The starting design was a 70-residue minibinder modelled against a G domain-containing protein from Burkholderiales.

Target sequence: MRKIFLITGFNNWGKTTLLSDLFGVKAFRKTVPQYYKGHPFLVMPQSNDDLLKKGYEDEFADRLEKFEKVNGRAKYIASAFCPTKEPSNNSIDILRELFKGDKIEILLLEHKWCGQAKLIIPEVSSFYSREKNVTLHSVSSKSAAGKLSQAQSIFNATLP

Starting design: MKEKEPYPFKMKLKKKVTAEEYLNDPELKEKIREEIIEEFKKRFGEDIEVKEAFVIMVEDDGYVYVYVEV

Predicted starting complex, target first:
């Protein structure tokens, strides 16, 4: 099945920068796979905190269609994500609607960019406690370099 | 049940707390829960029964993001 890696945090938490650092690029074109240690990824750098639920789902569907027309089935997907629960932007509904039957690796960024805020990891983790296809990881570093190192460790442990 | 998913909202606590203090002090956690419920009722209605109230994020300026389930 597909593997989905969600770089997860609130607005301005460094999600897109971390994706760029992981894949070594500044932009994510819709038809071009981005490689992590030889694994071709579809990467969606936008998050549901910017696009809201409908916009996020529409953008994902567009990216997936364009990617698969050129590259075949997307087995690996990485995206920015926001752990929202308001009814109009419920992140659990996004997981169920877009990633049903997939293996989901959520990377929770504990610290906002430059350490200005801290997530209460146990409380946010509980949002996904009933989602059997979700594995939660904490990225505890405050620095961009530390965040990258920890995210790489998680990717390396979960990719074949 | 007929209730909707809860709403996170931002509020300023009367006293600034760290994530460690919140997680490791049950009396402080209960006081903060009461403060969240009071603020929620001010914004959304006095007659709403709250099932859960807790902090999901702390900021260095004394603001918190809170989660309320009704």

The binder's second strand ran alongside the target, with I56, V58 and D60 forming backbone hydrogen bonds to target I120, K118 and Q116. From that strand, F54 and I56 reached a target helix carrying E123, V124 and F127, while M57 lay against target F10, W13 and A117. On one flank, A19, Y22 and L23 of the binder's first helix covered target K118, I120 and P122, and K29 of its second helix formed a salt bridge with target E123. On the other, binder P6, P8 and Y67 met the target loop around K85 and E86. All structures and outcomes here were computed from a model of the interface, and none was measured.

The mutant P8->I/V58->I was a much poorer predicted binder than the starting design. In the first strand, P8 had touched only target E86, whereas isoleucine also reached T84, K85 and F127. Binder I58 kept the backbone hydrogen bond to target K118 and added contact with I120. These extra contacts did not explain the loss, which could not be assigned to either replacement.

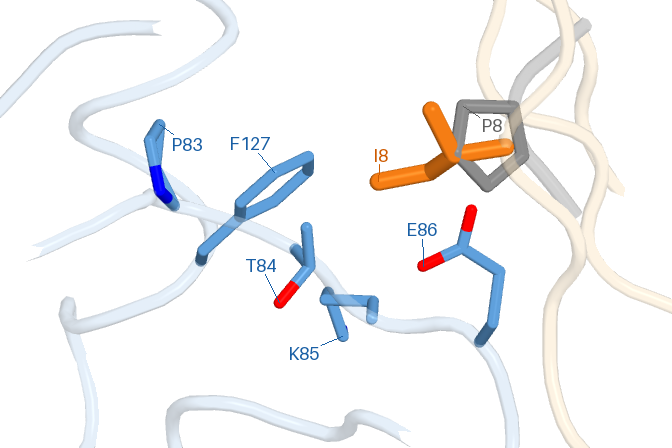
P8->I beside target P83, T84, K85, E86 and F127, with the old side chain in gray, the new one in orange and target residues in blue. Dashes in these pictures mark polar contacts in a single prediction; a bond that most other predictions lack is treated as absent in the text.

With A19->V, predicted binding was essentially unchanged. Valine in the first helix kept alanine's contact with target K118 and extended to I120, while binder I56 lost touch with target F127. There appeared to be room for a small branched side chain but no net benefit, and the starting design was retained.

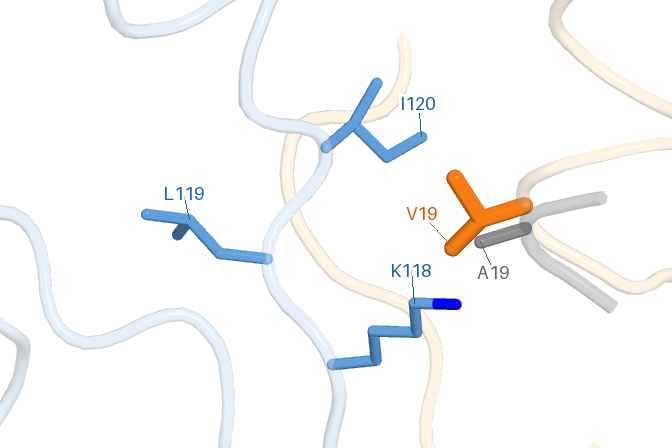
A19->V with target K118, L119 and I120.

L23->I/D60->N came out ahead in the prediction. Isoleucine lay against target I120 and P122, as leucine had. In the loop after the binder's second strand, asparagine preserved the contacts with target Q116 and added a hydrogen bond to the backbone of G115, which its amide can donate and a charged aspartate cannot. Either the reshaped hydrophobic contact or the new bond could have helped. Both replacements were carried forward in what became the best design so far.

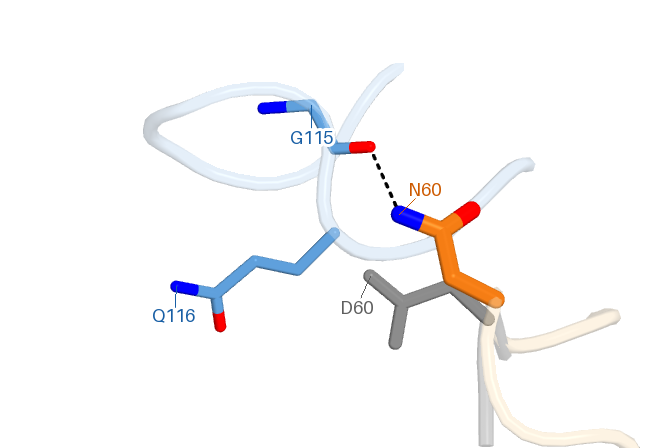
D60->N with target G115 and Q116.

Predicted binding was improved by P6->Y. In the best design so far, this first-strand proline had rested on target P87. Tyrosine lay against K85 instead, and a salt bridge between binder E69 and that lysine disappeared. An aromatic ring can cover the aliphatic stem of a lysine, which may have outweighed the lost charge pair. Y6 joined I23 and N60 in the best design so far.

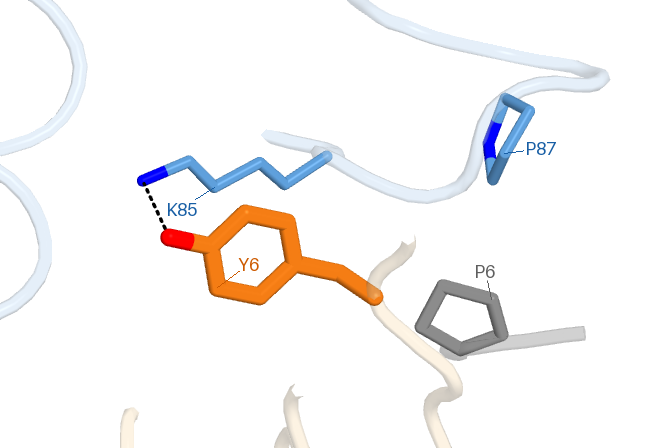
P6->Y with target K85 and P87.

Y65->L made little difference to the modelled interaction. The tyrosine, in the binder's third strand, had no persistent contact with the target, while leucine reached target F10. The pairing was chemically reasonable but evidently added little, and it was not kept.

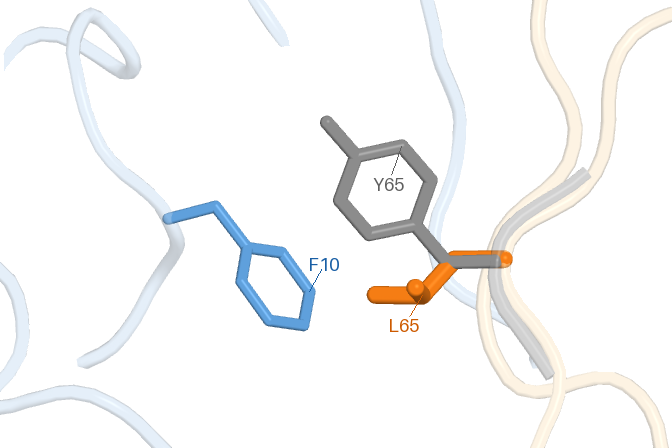
Y65->L with target F10.

The mutant A19->I/K29->H fell far behind in the prediction. Like valine before it, I19 touched target I120 as well as K118. At binder position 29, the salt bridge to target E123 gave way to a hydrogen bond from histidine. Crowding by the larger residue at 19 and the loss of the charge pair were both possible causes, and this mutant could not separate them.

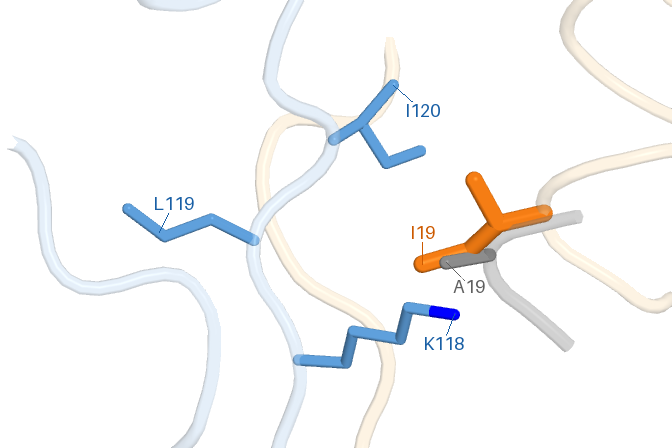
A19->I with target K118, L119 and I120.

K29->R/D47->G was predicted to be tolerated, without a gain that would carry it forward. Arginine retained the positive charge but did not hold the salt bridge to target E123, and binder loop position 47 had no lasting target contact before or after. The salt bridge therefore seemed dispensable, which shifted suspicion for the preceding loss toward I19, although histidine may have had a cost of its own.

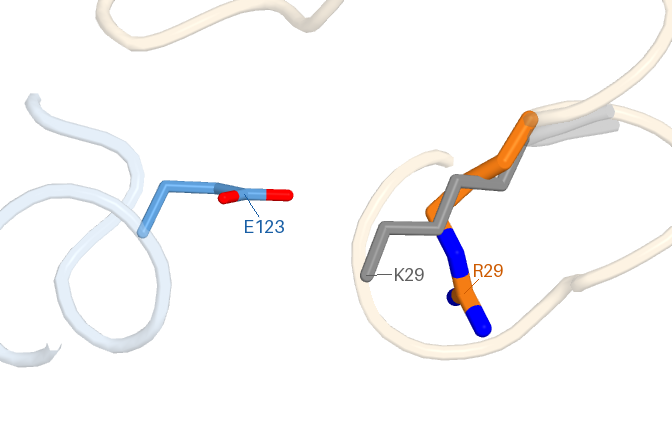
K29->R with target E123.

The reversion N60->D left predicted binding about the same. Aspartate gave up the hydrogen bond to the target G115 backbone but kept the backbone pairing and side-chain contact with Q116. The extra bond thus mattered little in this background, suggesting that I23 had supplied more of the earlier joint gain. N60 stayed in place.

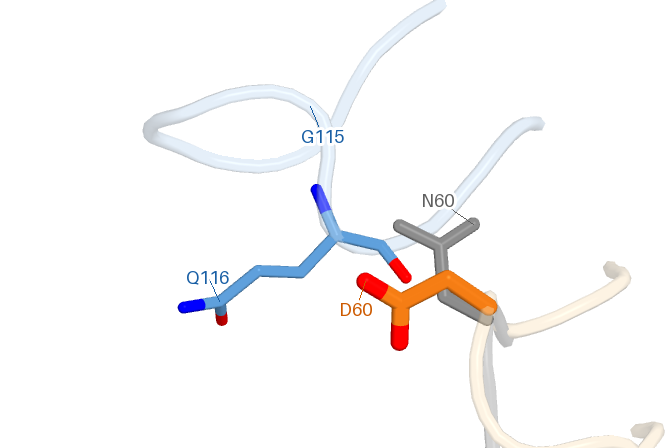
N60->D with target G115 and Q116.

The modelled interaction became much weaker with I23->F. Isoleucine had bridged target I120 and P122 from the first helix, whereas phenylalanine touched only P122. As leucine had also reached both, the patch appeared to suit a branched aliphatic side chain better than a large, flat ring.

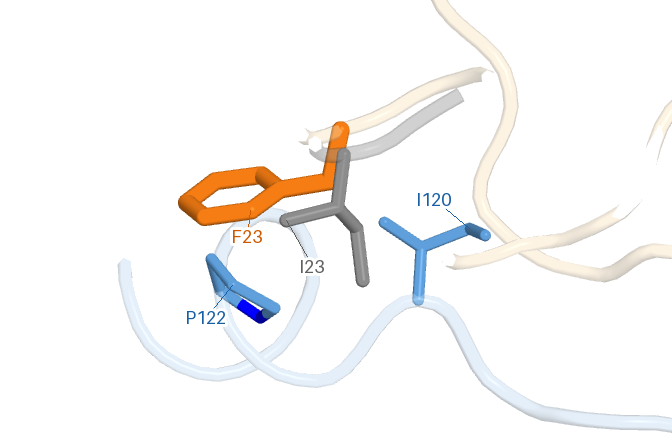
I23->F with target I120 and P122.

P8->E/V55->I came out level with the best design so far and was not adopted. Glutamate extended proline's lone contact with target E86 into hydrogen bonds with T84, the K85 backbone and E86, but placed its negative charge close to that of E86. Binder Y67 meanwhile lost its own hydrogen bonds to the target K85 backbone and E86, forming a different one to K85. In the second strand, I55 settled against target I120, which valine had only grazed. The gains and losses may have cancelled, with E8 taking over part of the role of Y67.

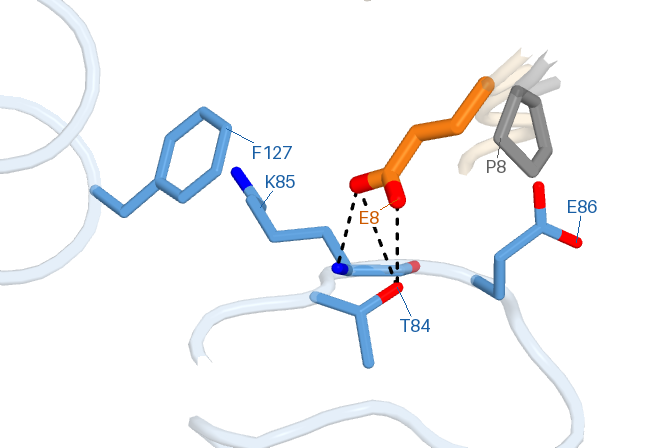
P8->E with target T84, K85, E86 and F127.

Y67->K was predicted to be severely damaging. From the third strand, the tyrosine had lain against target T84, K85, E86 and F127 while hydrogen bonding to the K85 backbone and to E86. Lysine offered only a salt bridge to E86. Neither this nor a new one between binder E3 and target K85 made up the difference, suggesting that the site needed a broad side chain spanning loop and helix more than a complementary charge.

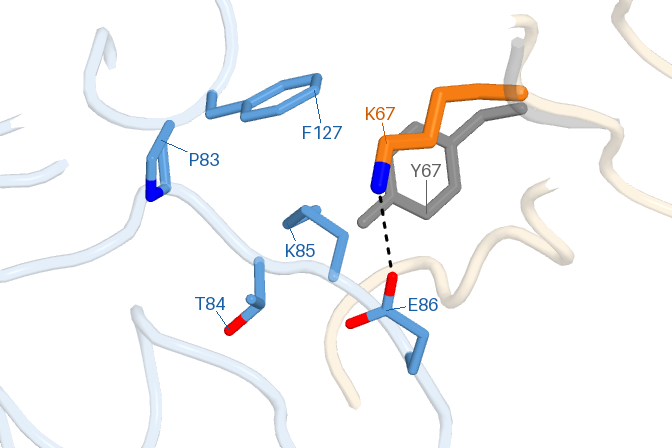
Y67->K with target P83, T84, K85, E86 and F127.

Predicted binding was reduced by Y6->P/F54->D. The restored proline touched target K85 and P87, but undid an earlier improvement. In the second strand, F54 had covered target E123 and F127; aspartate lost both contacts and brought a like charge near E123. Binder I56 also lost contact with target V124. Both replacements were plausible liabilities, and their shares were unresolved.

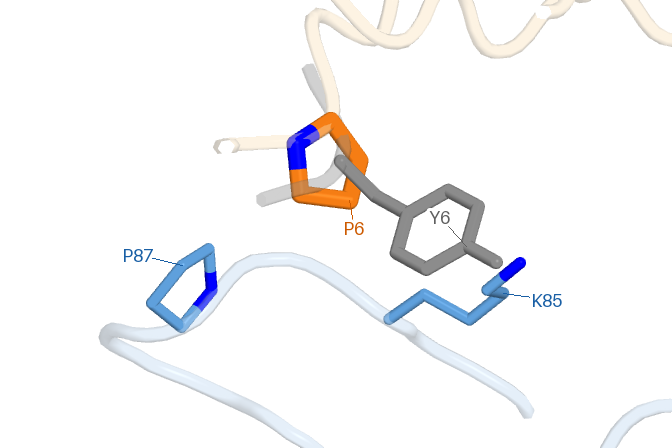
Y6->P with target K85 and P87.

V58->R was a far poorer predicted binder. Valine had sat in the paired strand, with its backbone hydrogen bonded to target K118. The mutant could not be placed reliably on the target, so its contacts were unknown. A long, positive side chain beside K118 and the hydrophobic I120 may have disturbed the pairing through bulk, charge or both.

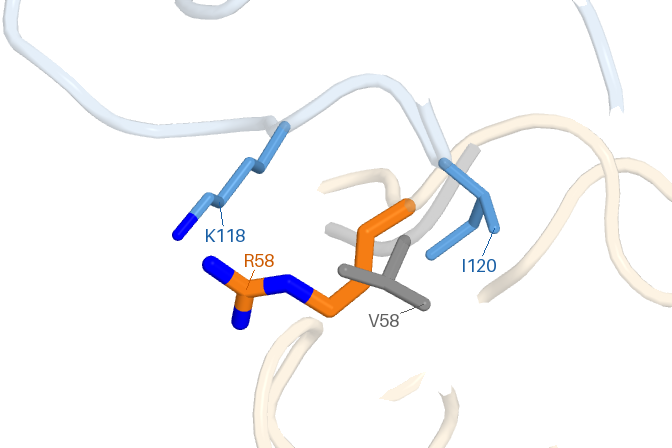
V58->R laid onto the earlier design's pose, with target K118 and I120.

The mutant E5->Y/Y67->I came out behind in the prediction. Near the binder's N-terminus, E5 had rested on target P87, which tyrosine scarcely reached. I67 still touched target K85 and F127 but lost T84, E86 and the hydrogen bonds. This agreed with a preference for tyrosine at 67, though the replacement at position 5 may have contributed.

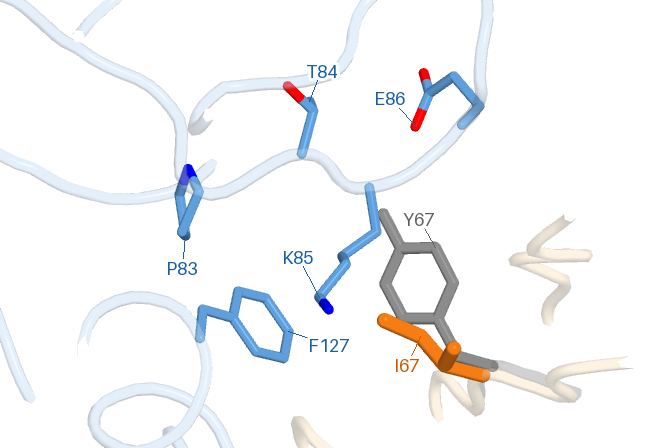
Y67->I with target P83, T84, K85, E86 and F127.

With F54->W/Y67->F, the modelled interaction weakened sharply. Tryptophan met the same target residues as F54, namely E123 and F127. Phenylalanine at 67 kept target T84, K85 and F127 but, lacking the hydroxyl, lost the hydrogen bonds and its contact with E86. The hydroxyl may have anchored the target loop, but a poor fit of the bulkier W54 could not be excluded.

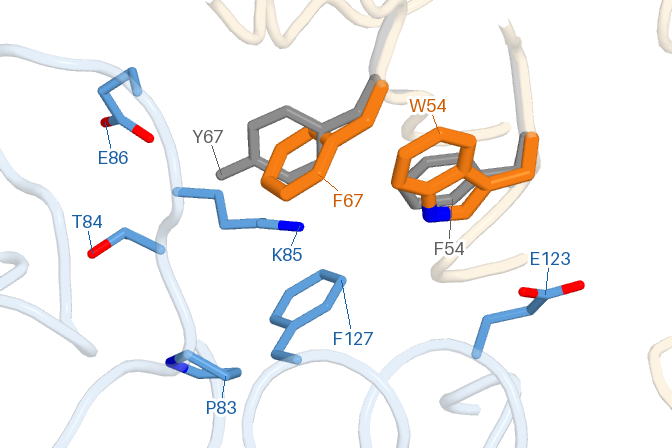
Y67->F and F54->W with target P83, T84, K85, E86, E123 and F127.

Y6->H/I56->N greatly reduced predicted binding, and the model found no dependable arrangement for the complex. Binder Y6 had covered target K85, while I56 had nestled among target F10, V124 and F127 and paired through its backbone with I120. A polar amide in that hydrophobic cluster was the likelier problem, although the smaller ring at position 6 was not tested alone.

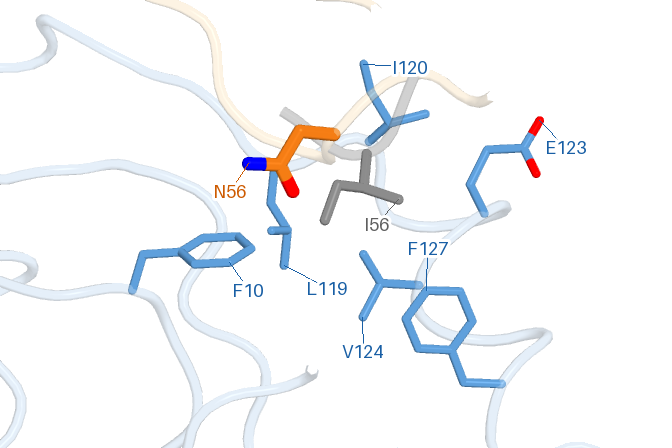
I56->N laid onto the earlier design's pose, with target F10, L119, I120, E123, V124 and F127.

Y6->P/P8->I was also predicted to be highly damaging, and its position on the target was uncertain. It removed the tyrosine that lay on target K85 and the proline that lay on E86. Proline at 6 had been compatible with a defined pose in earlier designs, and both mutants containing I8 fared very poorly. This implicated I8, but it had never been tested in isolation.

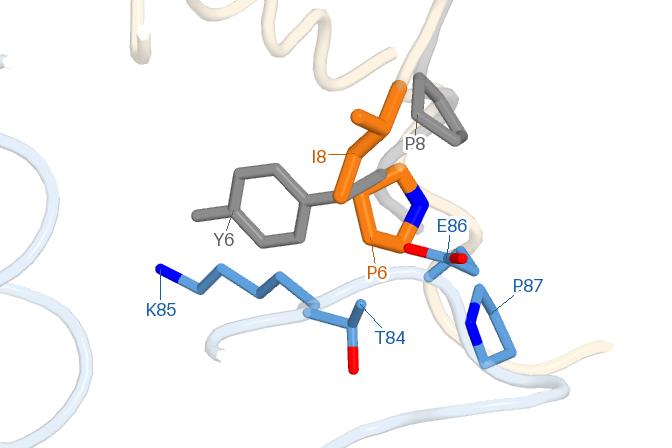
P8->I and Y6->P laid onto the earlier design's pose, with target T84, K85, E86 and P87.

Predicted binding held steady with E5->M. Methionine rested on target P87 just as glutamate had, suggesting that this peripheral loop contact relied on a flexible carbon chain more than on charge. The replacement was not retained.

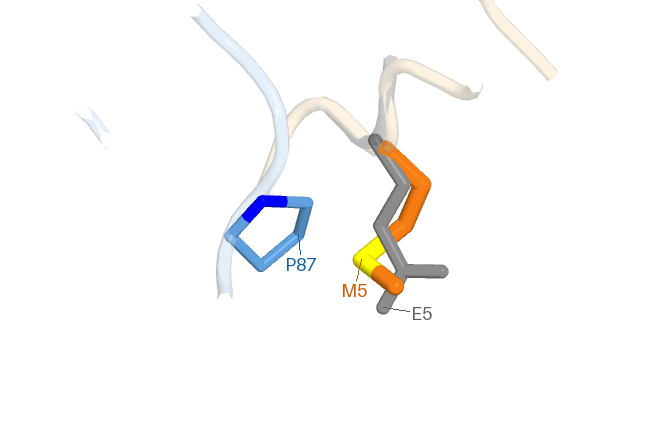
E5->M with target P87.

M1->L/A19->L proved a much poorer predicted binder. Neither residue at binder position 1 engaged the target consistently. Leucine at 19 exchanged alanine's contact with target K118 for one with I120, while binder I23 lost target I120 and binder Y67 lost its packing against target E86. Together with the valine and isoleucine results, this suggested that larger residues at 19 crowded the first helix against the target, although both appeared only in double mutants.

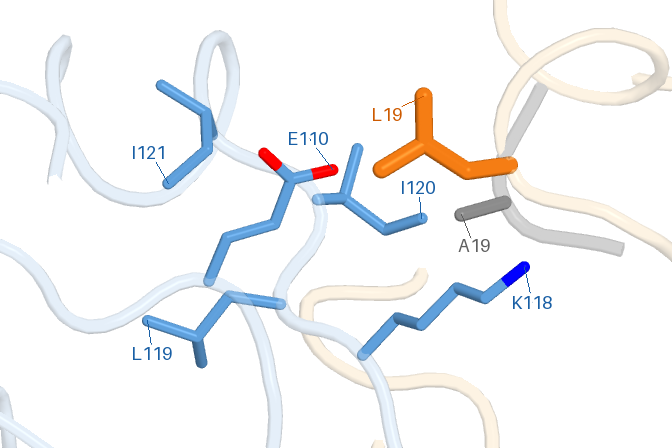
A19->L with target E110, K118, L119, I120 and I121.

The best design overall carried P6->Y/L23->I/D60->N. It was a far better predicted binder than the starting design, and its interface was modelled with confidence.

Final design: MKEKEYYPFKMKLKKKVTAEEYINDPELKEKIREEIIEEFKKRFGEDIEVKEAFVIMVENDGYVYVYVEV

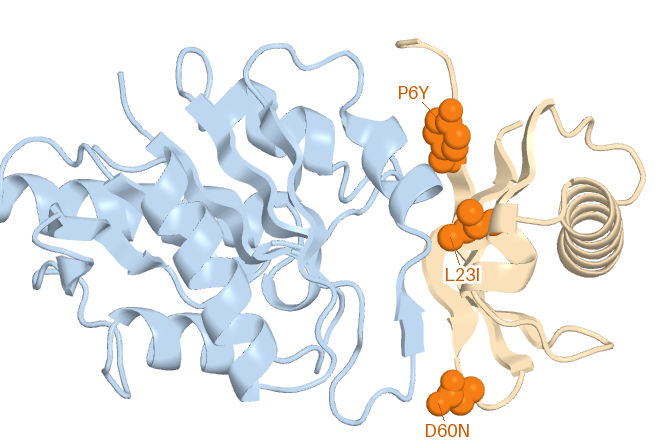
The whole final complex, with the target in pale blue, the binder in pale orange and side chains that differ from the start as orange spheres.

For this target, the predictions favored a binder strand paired with target Q116, K118 and I120 through positions 60, 58 and 56. The preferred strand had a compact valine at 58 and hydrophobic F54, I56 and M57 facing the target surface formed by F10, W13, V124 and F127. In the first helix, alanine or valine suited position 19, and isoleucine at 23 spanned target I120 and P122 beside binder Y22. At the target loop from T84 to P87, the predictions favored tyrosine at 6 and tyrosine at 67, whose ring also reached target F127 and whose hydroxyl could bond to the loop. Binder positions 5, 60 and 65 allowed some variation, and the salt bridge from 29 appeared optional.

The clearest replacements to avoid, each sharply reducing predicted binding on its own, were phenylalanine at 23, arginine at 58 and lysine at 67. Double mutants argued less firmly against residues larger than valine at 19, isoleucine at 8, aspartate at 54, asparagine at 56 and loss of the hydroxyl at 67. Throughout, the predictions favored well-fitting side chains around the paired strand over added bulk or additional contacts alone.